User: A loop aspartate, ringed by antibody side chains, marks this site on TsaE, a tRNA threonylcarbamoyladenosine biosynthesis protein from Spirochaetota.

The target is: MAITCADVSATESLGERIGKASRAGTVIAFRGGLGAGKTAMCRGIARGLGVVEAVTSPSYTLINEYDGDLPFYHFDAYRLSSADEFEQLDVARYFYDDGVCAVEWSERVAAAIPDDAVIVDIEPEADGSRSVRIFGAALEEALS

The starting antibody Fv is: VH: QVQLQESGAELVRPGASVKLSCKASGYTSSVYRINWVKQRPGQGLEWIGNISFYFEEANYNQKFKDKATLTVDKSSNTAYIQLSSPTSEDSAVYYCTRTSRRENYWGQGTTLTVSA VL: DIQLTQSPALMSASPGEKVTMTCSASSSVYVVYWYQQKPRSSPKPWIYLTSKLHSGVPARFSGSGSGTSYSLTISSMEAEDAATYYCQQVRGSSKTFGGGTKLELK

Backbone model:
């Protein structure tokens, strides 16, 4: 499905809807360039999961963990060069847990992303809005 | 419900290129990966690789990277495996699968026979 | 790639016996999947995420393990359980199968 977000508030609100619709074991794999709004959407997802802590980009830590209605695991693969590097850090185990995972820069570690991950592709538009494409049958149905 | 319908049995001569198909149905999302699995008669299962329909991005088992080419046709929701220069070692049942961490769907398999 | 070694390759059991087969990984994995295959049939998903039974799988089956060592157990063998069982790991880009354990009715 395709959704246009006019501003950062709309991006966070869409994230909140995604978080509320997410179930145990959901993996959300973000694609999109620097400044596309991935971290803003991850803040929304965390809010939709009931996380009260401030959510920040884990670009240096690789992963930040949060307590919500389900555990929330926020990954940033920006600094990784391959799926093998990702696997060596032993962080993919969270994909096989009963929490919700959000992976920024997932294309850098695509081979390690589960085949049933929800894909969220965010692109900036010339007018300052964001074009958001969501691929994942169960989540798309829940958002309709 | 998800269904994977594979192409029918094939008999080919050594060296003749062959392309097997797997048509997926039963859901509305266009993003998923189709895996291919080989099983020779009386032998175990070997993962060949997978491919994303939407991104057309393939991952290969290193053993098969020079043997198999995975492609998709988005319009027909069909995945393909092409085997280059088939030999008797390529005689096997080829399964397509759509896997998740919680559910797996398997086609019925396509028997390929490479014979003189 | 991570190699999976299943043991034993072949075993037999009488009705009512407890059956245990193993799947050993060359390096640590997070979960394994188990498949049951009967002759002339495609593999059937049997156990997922190490210990969870797929729909329709009898409660006499269980799975366990962590790290490099995993097992499938049948608490009481039944004739219909005779099949070949495969384990699979999916860590990273490698989606390796074990060589299989053929379970025969004694």

How should I read the trials?

Advisor: The complexes are computer models, so every structure and outcome is predicted rather than measured. HC and LC mark the binder's heavy and light chains, each numbered sequentially. Residues without a chain label belong to the target.

User: What's the binding outcome of HC p.Glu57Val?

Advisor: No meaningful shift is predicted. Valine gives up the salt bridge to Arg31, but HC Tyr54 gains a hydrogen bond to that arginine, which may compensate. The starting sequence remains the working design.

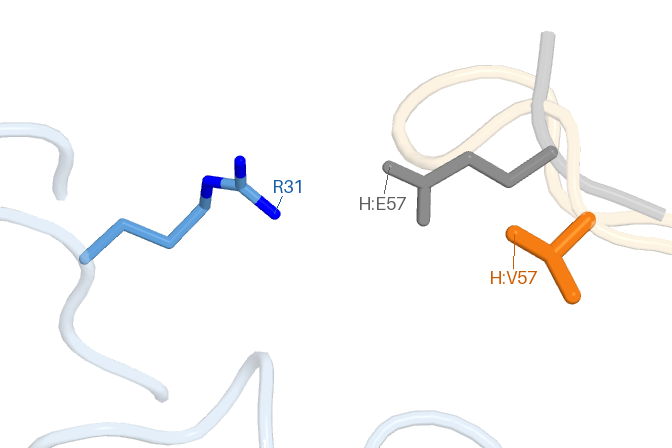
HC p.Glu57Val beside target Arg31, with the old side chain gray, the new one orange and the target blue. The close-ups each come from a single predicted structure, whose polar contacts are dashed; the text follows the consensus of the predictions, so the two can differ.

User: True or false: HC p.Ser29Tyr and p.Phe55Gly with LC p.Val90Ser and p.Arg91Leu would favor binding.

Advisor: False; predicted binding is far worse, so they are dropped. No reliable pose emerges to explain why. Previously, HC Phe55 rested against Arg31 and Ile119, LC Val90 touched Tyr96, and LC Arg91 paired with Glu87.

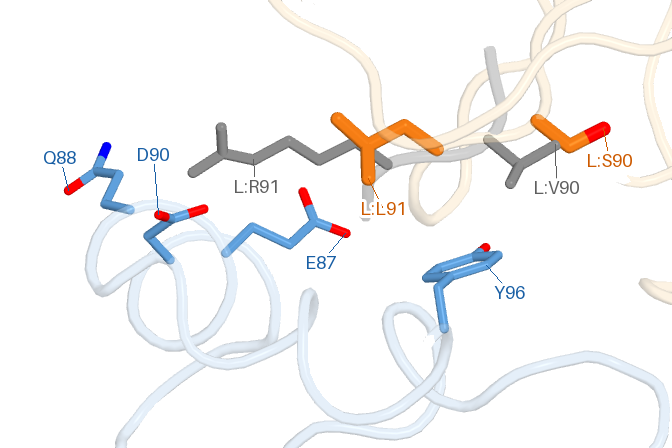
LC p.Arg91Leu and p.Val90Ser with target Glu87, Asp90 and Tyr96.

User: Explain briefly how LC p.Tyr30His changes binding.

Advisor: It leaves predicted binding about as is and is not kept. The smaller ring still meets Ala92, Arg93 and Tyr96 and adds a hydrogen bond to Glu87. HC Asn35 and HC Thr99 lose theirs to Asp115, possibly offsetting that.

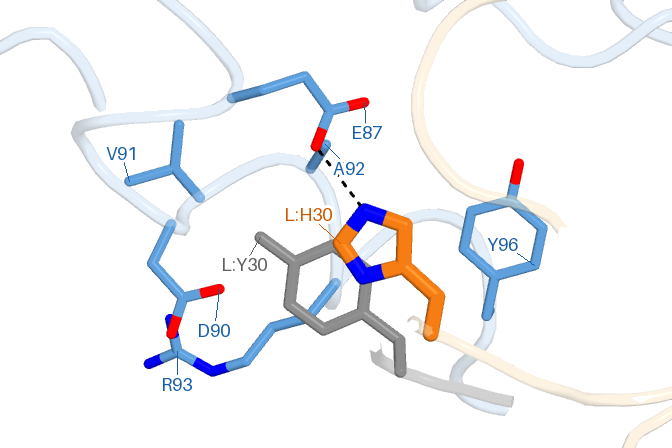
LC p.Tyr30His with target Glu87, Ala92, Arg93 and Tyr96.

User: What does HC p.Val31Ser with LC p.Tyr30His and p.Gly92Pro do to affinity?

Advisor: It raises predicted affinity greatly, giving a new working design. HC Ser31 hydrogen-bonds to the Phe135 backbone, and LC His30 to Asp90. LC Pro92 trades glycine's backbone bond to Glu87 for contact with Ala112, Ile113 and Pro114, a nonpolar stretch that plausibly suits its ring. HC Arg101 gains a salt bridge to Asp98, while LC Arg91 loses its bridge to Glu87. Histidine alone was neutral, so the gain probably needs at least one of the other substitutions.

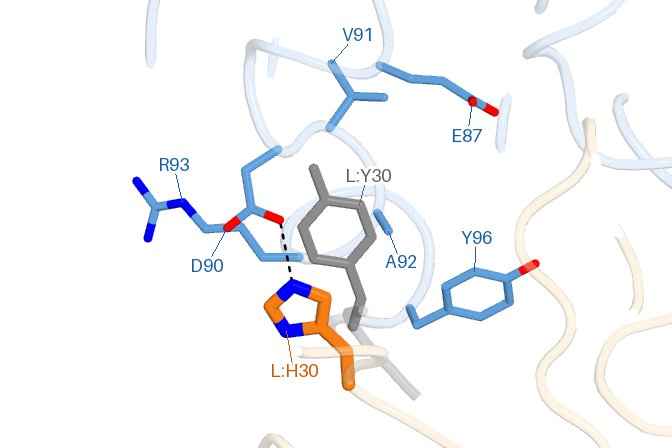
LC p.Tyr30His with target Asp90, Ala92 and Arg93.

User: What's the outcome of HC p.Asn50Leu, p.Arg101Glu and p.Arg102Ala with LC p.Arg91Met?

Advisor: A predicted reduction, so the working design stands. HC Glu101 pairs with Arg23 instead of Asp98, and its negative charge may sit poorly among the nearby aspartates. HC Leu50 loses the hydrogen bond to Asp115, and HC Ala102 the one to the Ala24 backbone. LC Met91 leans on Glu87.

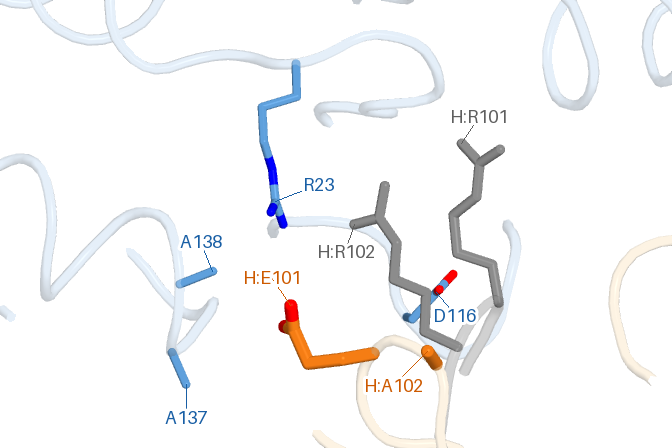
HC p.Arg101Glu and p.Arg102Ala near target Arg23 and Asp116, with the old binder laid onto the new pose.

User: True or false: HC p.Tyr54Phe with LC p.Arg91Lys and p.Ser93Gly would favor binding.

Advisor: False; they are predicted to disfavor it and are set aside. HC Phe54 keeps the contact with Phe135, and LC Lys91 reaches Ala92. LC Gly93 retains its backbone bond to Ala111 but loses serine's hydrogen bonding to Glu87, a possible cause.

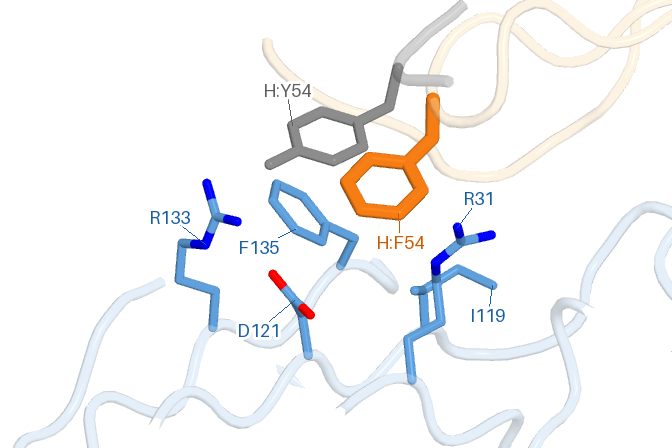
HC p.Tyr54Phe with target Arg31, Asp121 and Phe135.

User: How does HC p.Glu57Gln with LC p.Val31Asp and p.Ser93Ala change binding?

Advisor: It erodes predicted binding severely and is discarded. The pose is too uncertain to read. Plausible costs are neutralizing Arg31's partner, putting a charge where valine met Tyr96, and removing the hydroxyl that bonded to Glu87.

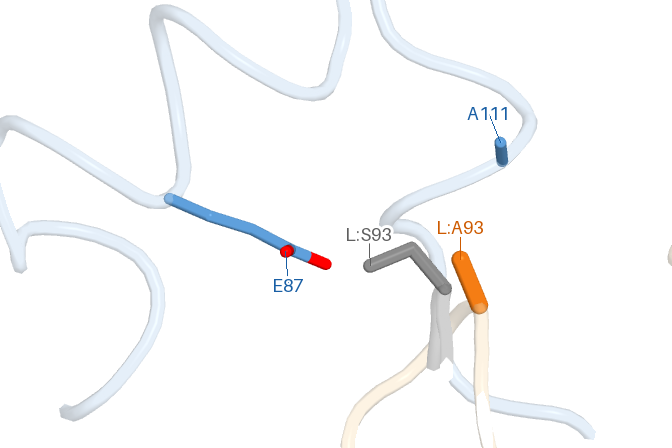
LC p.Ser93Ala with target Glu87 and Ala111.

User: What do HC p.Tyr54Trp, p.Phe55Leu and p.Asn59Asp do to affinity?

Advisor: They lower predicted affinity sharply and are not kept. HC Trp54 still meets Phe135, but HC Leu55 no longer reaches Ile119, and HC Asp59 only grazes Ala111. HC Arg101 also switches its salt bridge from Asp98 to Asp116. Looser nonpolar contact may contribute.

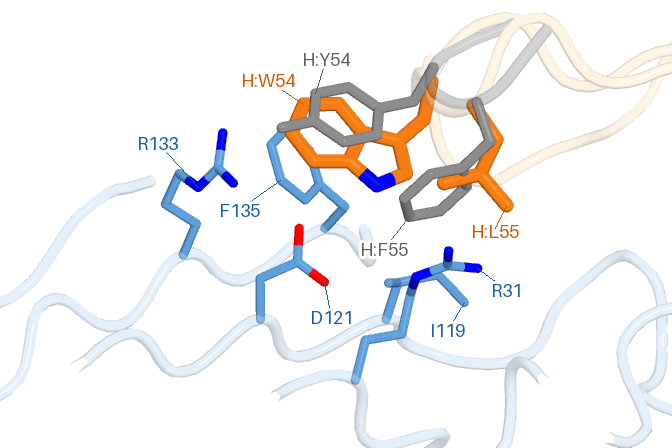
HC p.Phe55Leu and p.Tyr54Trp with target Arg31, Ile119 and Phe135.

User: What's the outcome of HC p.Ser29Gly, p.Ser30Thr and p.Asn59Gln with LC p.His30Gly?

Advisor: A large predicted reduction, so nothing carries forward. LC Gly30 loses histidine's hold on Asp90, Ala92 and Arg93, and HC Gly29 lets go of Gly136 and Ala137. The other substitutions preserve their contacts, making the glycines the likelier cause.

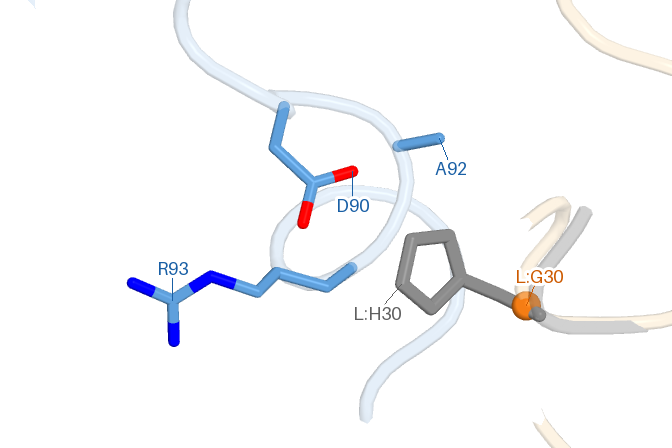
LC p.His30Gly with target Asp90, Ala92 and Arg93.

User: True or false: HC p.Ser30Asn, p.Asn50Lys and p.Thr99Ser would favor binding.

Advisor: False; predicted binding is essentially unaffected, and the working design stays. HC Lys50 replaces a hydrogen bond to Asp115 with a salt bridge and bonds to the Ala111 backbone, while the other positions contribute little contact. The contacts don't explain why no gain follows.

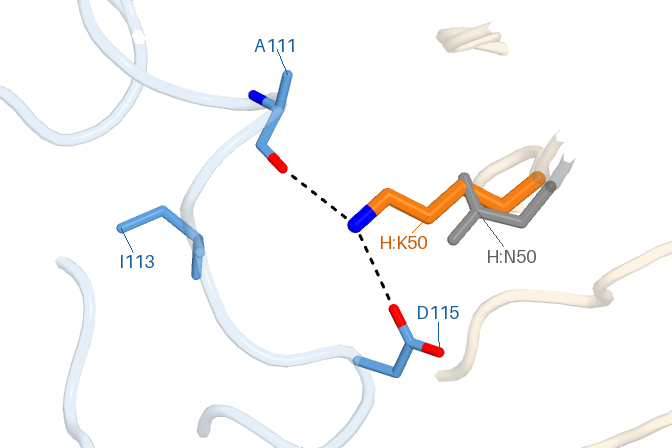
HC p.Asn50Lys with target Ala111, Ile113 and Asp115.

User: Explain briefly how HC p.Arg33Lys changes binding.

Advisor: It boosts predicted binding and joins the working design. Arginine simply lay against Asp115. Lysine keeps that contact and adds hydrogen bonds to the backbones of Ala110, Ile113 and Asp115. The charge is unchanged, so its compact tip probably fits among the carbonyls better. Meanwhile, HC Tyr54 engages Arg31 as HC Glu57 releases it.

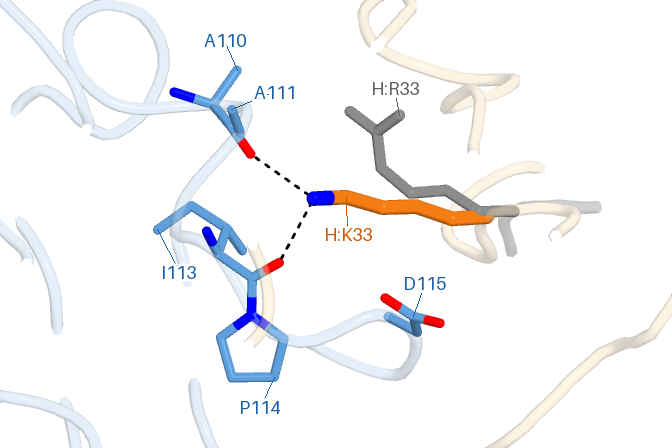
HC p.Arg33Lys with target Ala110, Ile113 and Asp115.

User: What do HC p.Ser30Ile, p.Glu57Val and p.Thr99His with LC p.Ser93Thr do to affinity?

Advisor: They raise predicted affinity, and all carry forward. Glancing contacts become closer ones: HC Ile30 with Phe135, HC Val57 with Ala110 and Ala111, and HC His99 with Asp115. LC Thr93 keeps a hydrogen bond to Glu87 and also touches Ala112. A snugger fit may explain the gain, though this trial isolates no substitution, and HC Val57 alone was neutral in the starting design.

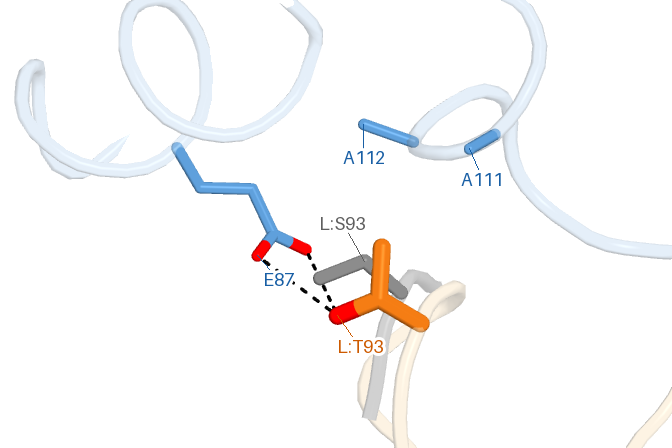
LC p.Ser93Thr with target Glu87, Ala111 and Ala112.

User: What's the outcome of HC p.Ser29Arg, p.Ser31Ala, p.Tyr54Pro and p.Asn59Glu?

Advisor: A large predicted reduction, so they are dropped. HC Tyr54 bonded to Arg31 and Asp121 and covered Ile119 and Phe135. Proline does none of this, probably a major cost. HC Ala31 loses Ile119, and HC Glu59 the bond to Ala111, although HC Arg29 gains a salt bridge to Glu140.

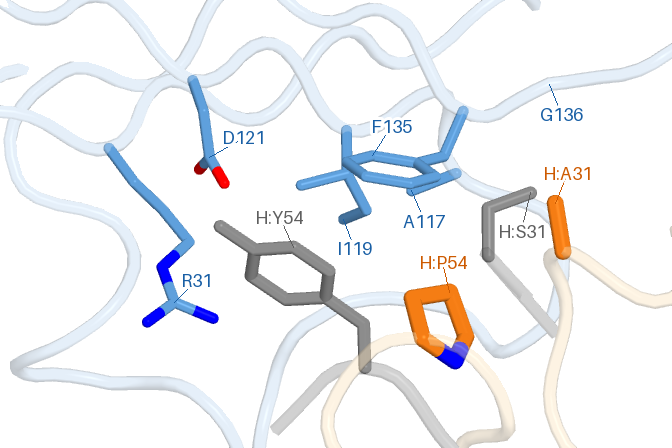
HC p.Ser31Ala and p.Tyr54Pro with target Arg31, Ile119, Asp121 and Phe135.

User: True or false: HC p.Asn50Tyr, p.Arg101Lys and p.Arg102His would favor binding.

Advisor: False; they are predicted to disfavor it strongly and are not kept. HC Lys101 stays positive yet loses the Asp98 salt bridge and the Asp97 backbone bond, suggesting that arginine's broad, forked tip matters. HC Tyr50 bonds to the Ala111 backbone while HC Lys33 loses that bond. HC His102 removes a like-charge encounter with Arg23.

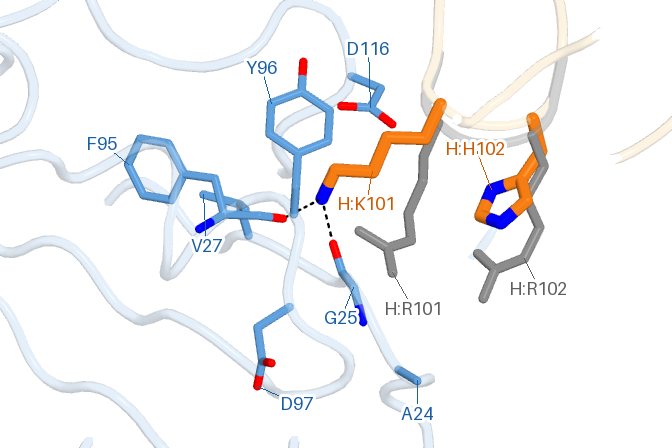
HC p.Arg101Lys and p.Arg102His with target Gly25, Phe95, Asp97 and Asp116.

User: How do HC p.Ser29Gly, p.Ile30Glu and p.His99Val with LC p.Pro92Ile change binding?

Advisor: They erode predicted binding, so the working design holds. The HC substitutions lose the hydrogen bond to Gly136 and loosen contact with Phe135 and Asp115. LC Ile92 gains Phe95 and a backbone bond to Glu87 but leaves Ile113. The cost may be shared.

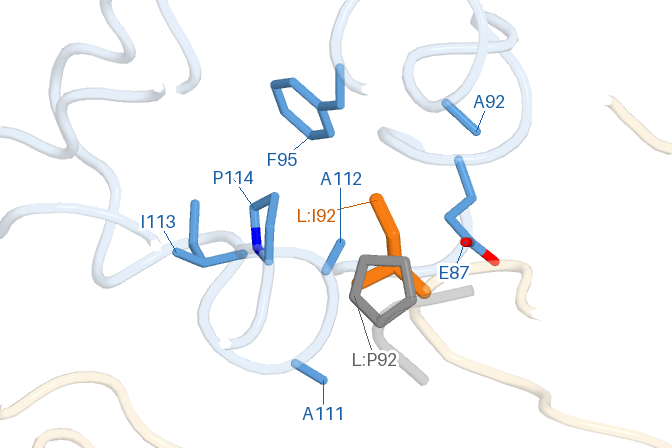
LC p.Pro92Ile with target Glu87, Phe95, Ala112 and Pro114.

User: What does HC p.Ser29Phe do to affinity?

Advisor: Nothing meaningful; predicted affinity holds steady, and serine stays. The ring finds no stable partner and the bond to the Gly136 backbone disappears, while HC Tyr32 gains contact with Asp116. The lost bond seems dispensable or easily offset.

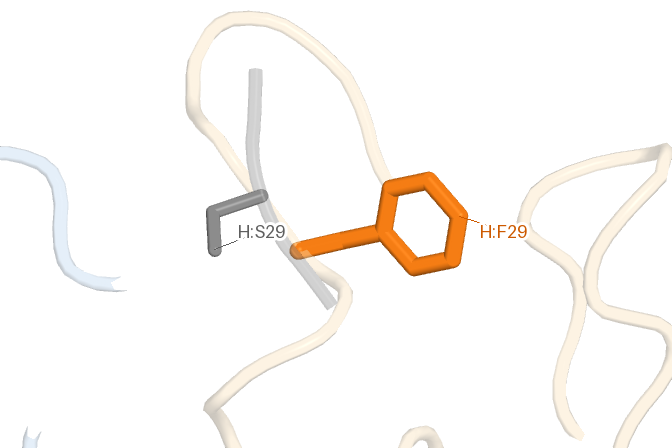
HC p.Ser29Phe, with the old binder laid onto the new pose and no target residue close enough to draw.

User: What's the outcome of HC p.Tyr54Asn, p.Phe55Leu and p.Arg101Phe with LC p.Thr93Asp?

Advisor: A large predicted reduction, and they are discarded. Without a dependable pose, any reason is inference: the rings over Arg31 and Ile119 are gone, Asp98 loses its positive partner, and an acid replaces the hydroxyl beside Glu87.

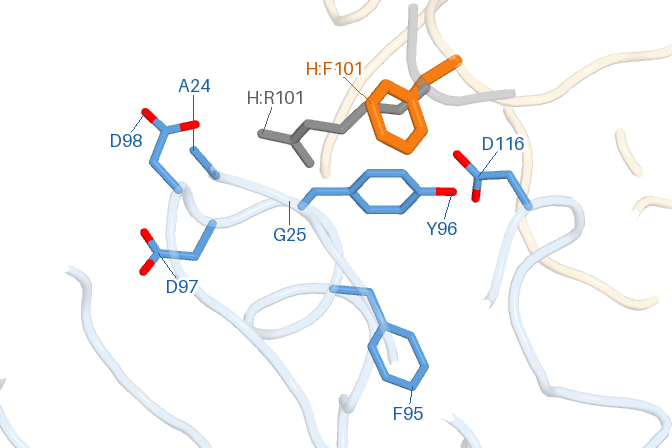
HC p.Arg101Phe near target Gly25, Asp98 and Asp116, with the variant laid onto the earlier design's pose.

User: Which design is best overall?

Advisor: The working design with HC p.Ser30Ile, p.Val31Ser, p.Arg33Lys, p.Glu57Val and p.Thr99His, plus LC p.Tyr30His, p.Gly92Pro and p.Ser93Thr. It is predicted to bind far better than the start, with a confidently modeled interface.

Its sequence is: VH: QVQLQESGAELVRPGASVKLSCKASGYTSISYKINWVKQRPGQGLEWIGNISFYFEVANYNQKFKDKATLTVDKSSNTAYIQLSSPTSEDSAVYYCTRHSRRENYWGQGTTLTVSA VL: DIQLTQSPALMSASPGEKVTMTCSASSSVHVVYWYQQKPRSSPKPWIYLTSKLHSGVPARFSGSGSGTSYSLTISSMEAEDAATYYCQQVRPTSKTFGGGTKLELK

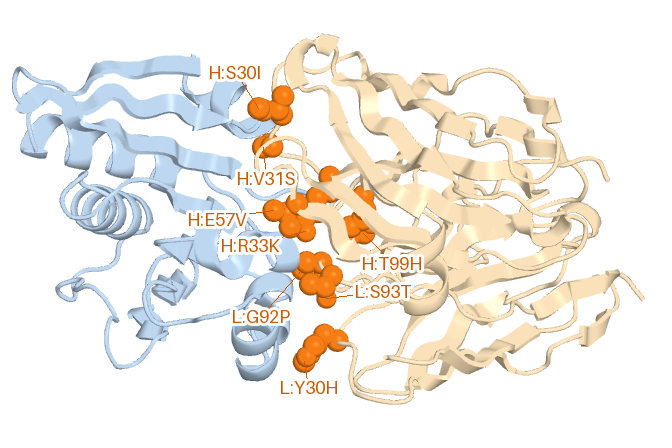
The whole final complex, with the target pale blue, the binder pale orange and side chains that differ from the start as orange spheres.

User: What does this target want from a binder?

Advisor: Around Asp115, the predictions favor HC Lys33 bonding to the target's backbone, the only gain traced to a single substitution. The other preferences are inferred from grouped substitutions. They point to HC Arg101 reaching Asp98, and to the aromatic HC Tyr54 and HC Phe55 covering Arg31 and Ile119. Nonpolar patches appear to suit HC Ile30 at Phe135, HC Val57 at Ala110 and Ala111, and LC Pro92 along Ala112 to Pro114. The acidic Asp90 and Glu87 appear to suit hydrogen-bond donors, here LC His30 and LC Thr93.

The predictions argue against replacing that arginine or those rings, even with similar residues, against trimming contacting side chains to glycine, and against adding acids to this already acidic interface. They favor close fit over charge alone, since a new salt bridge does not reliably improve modeled binding.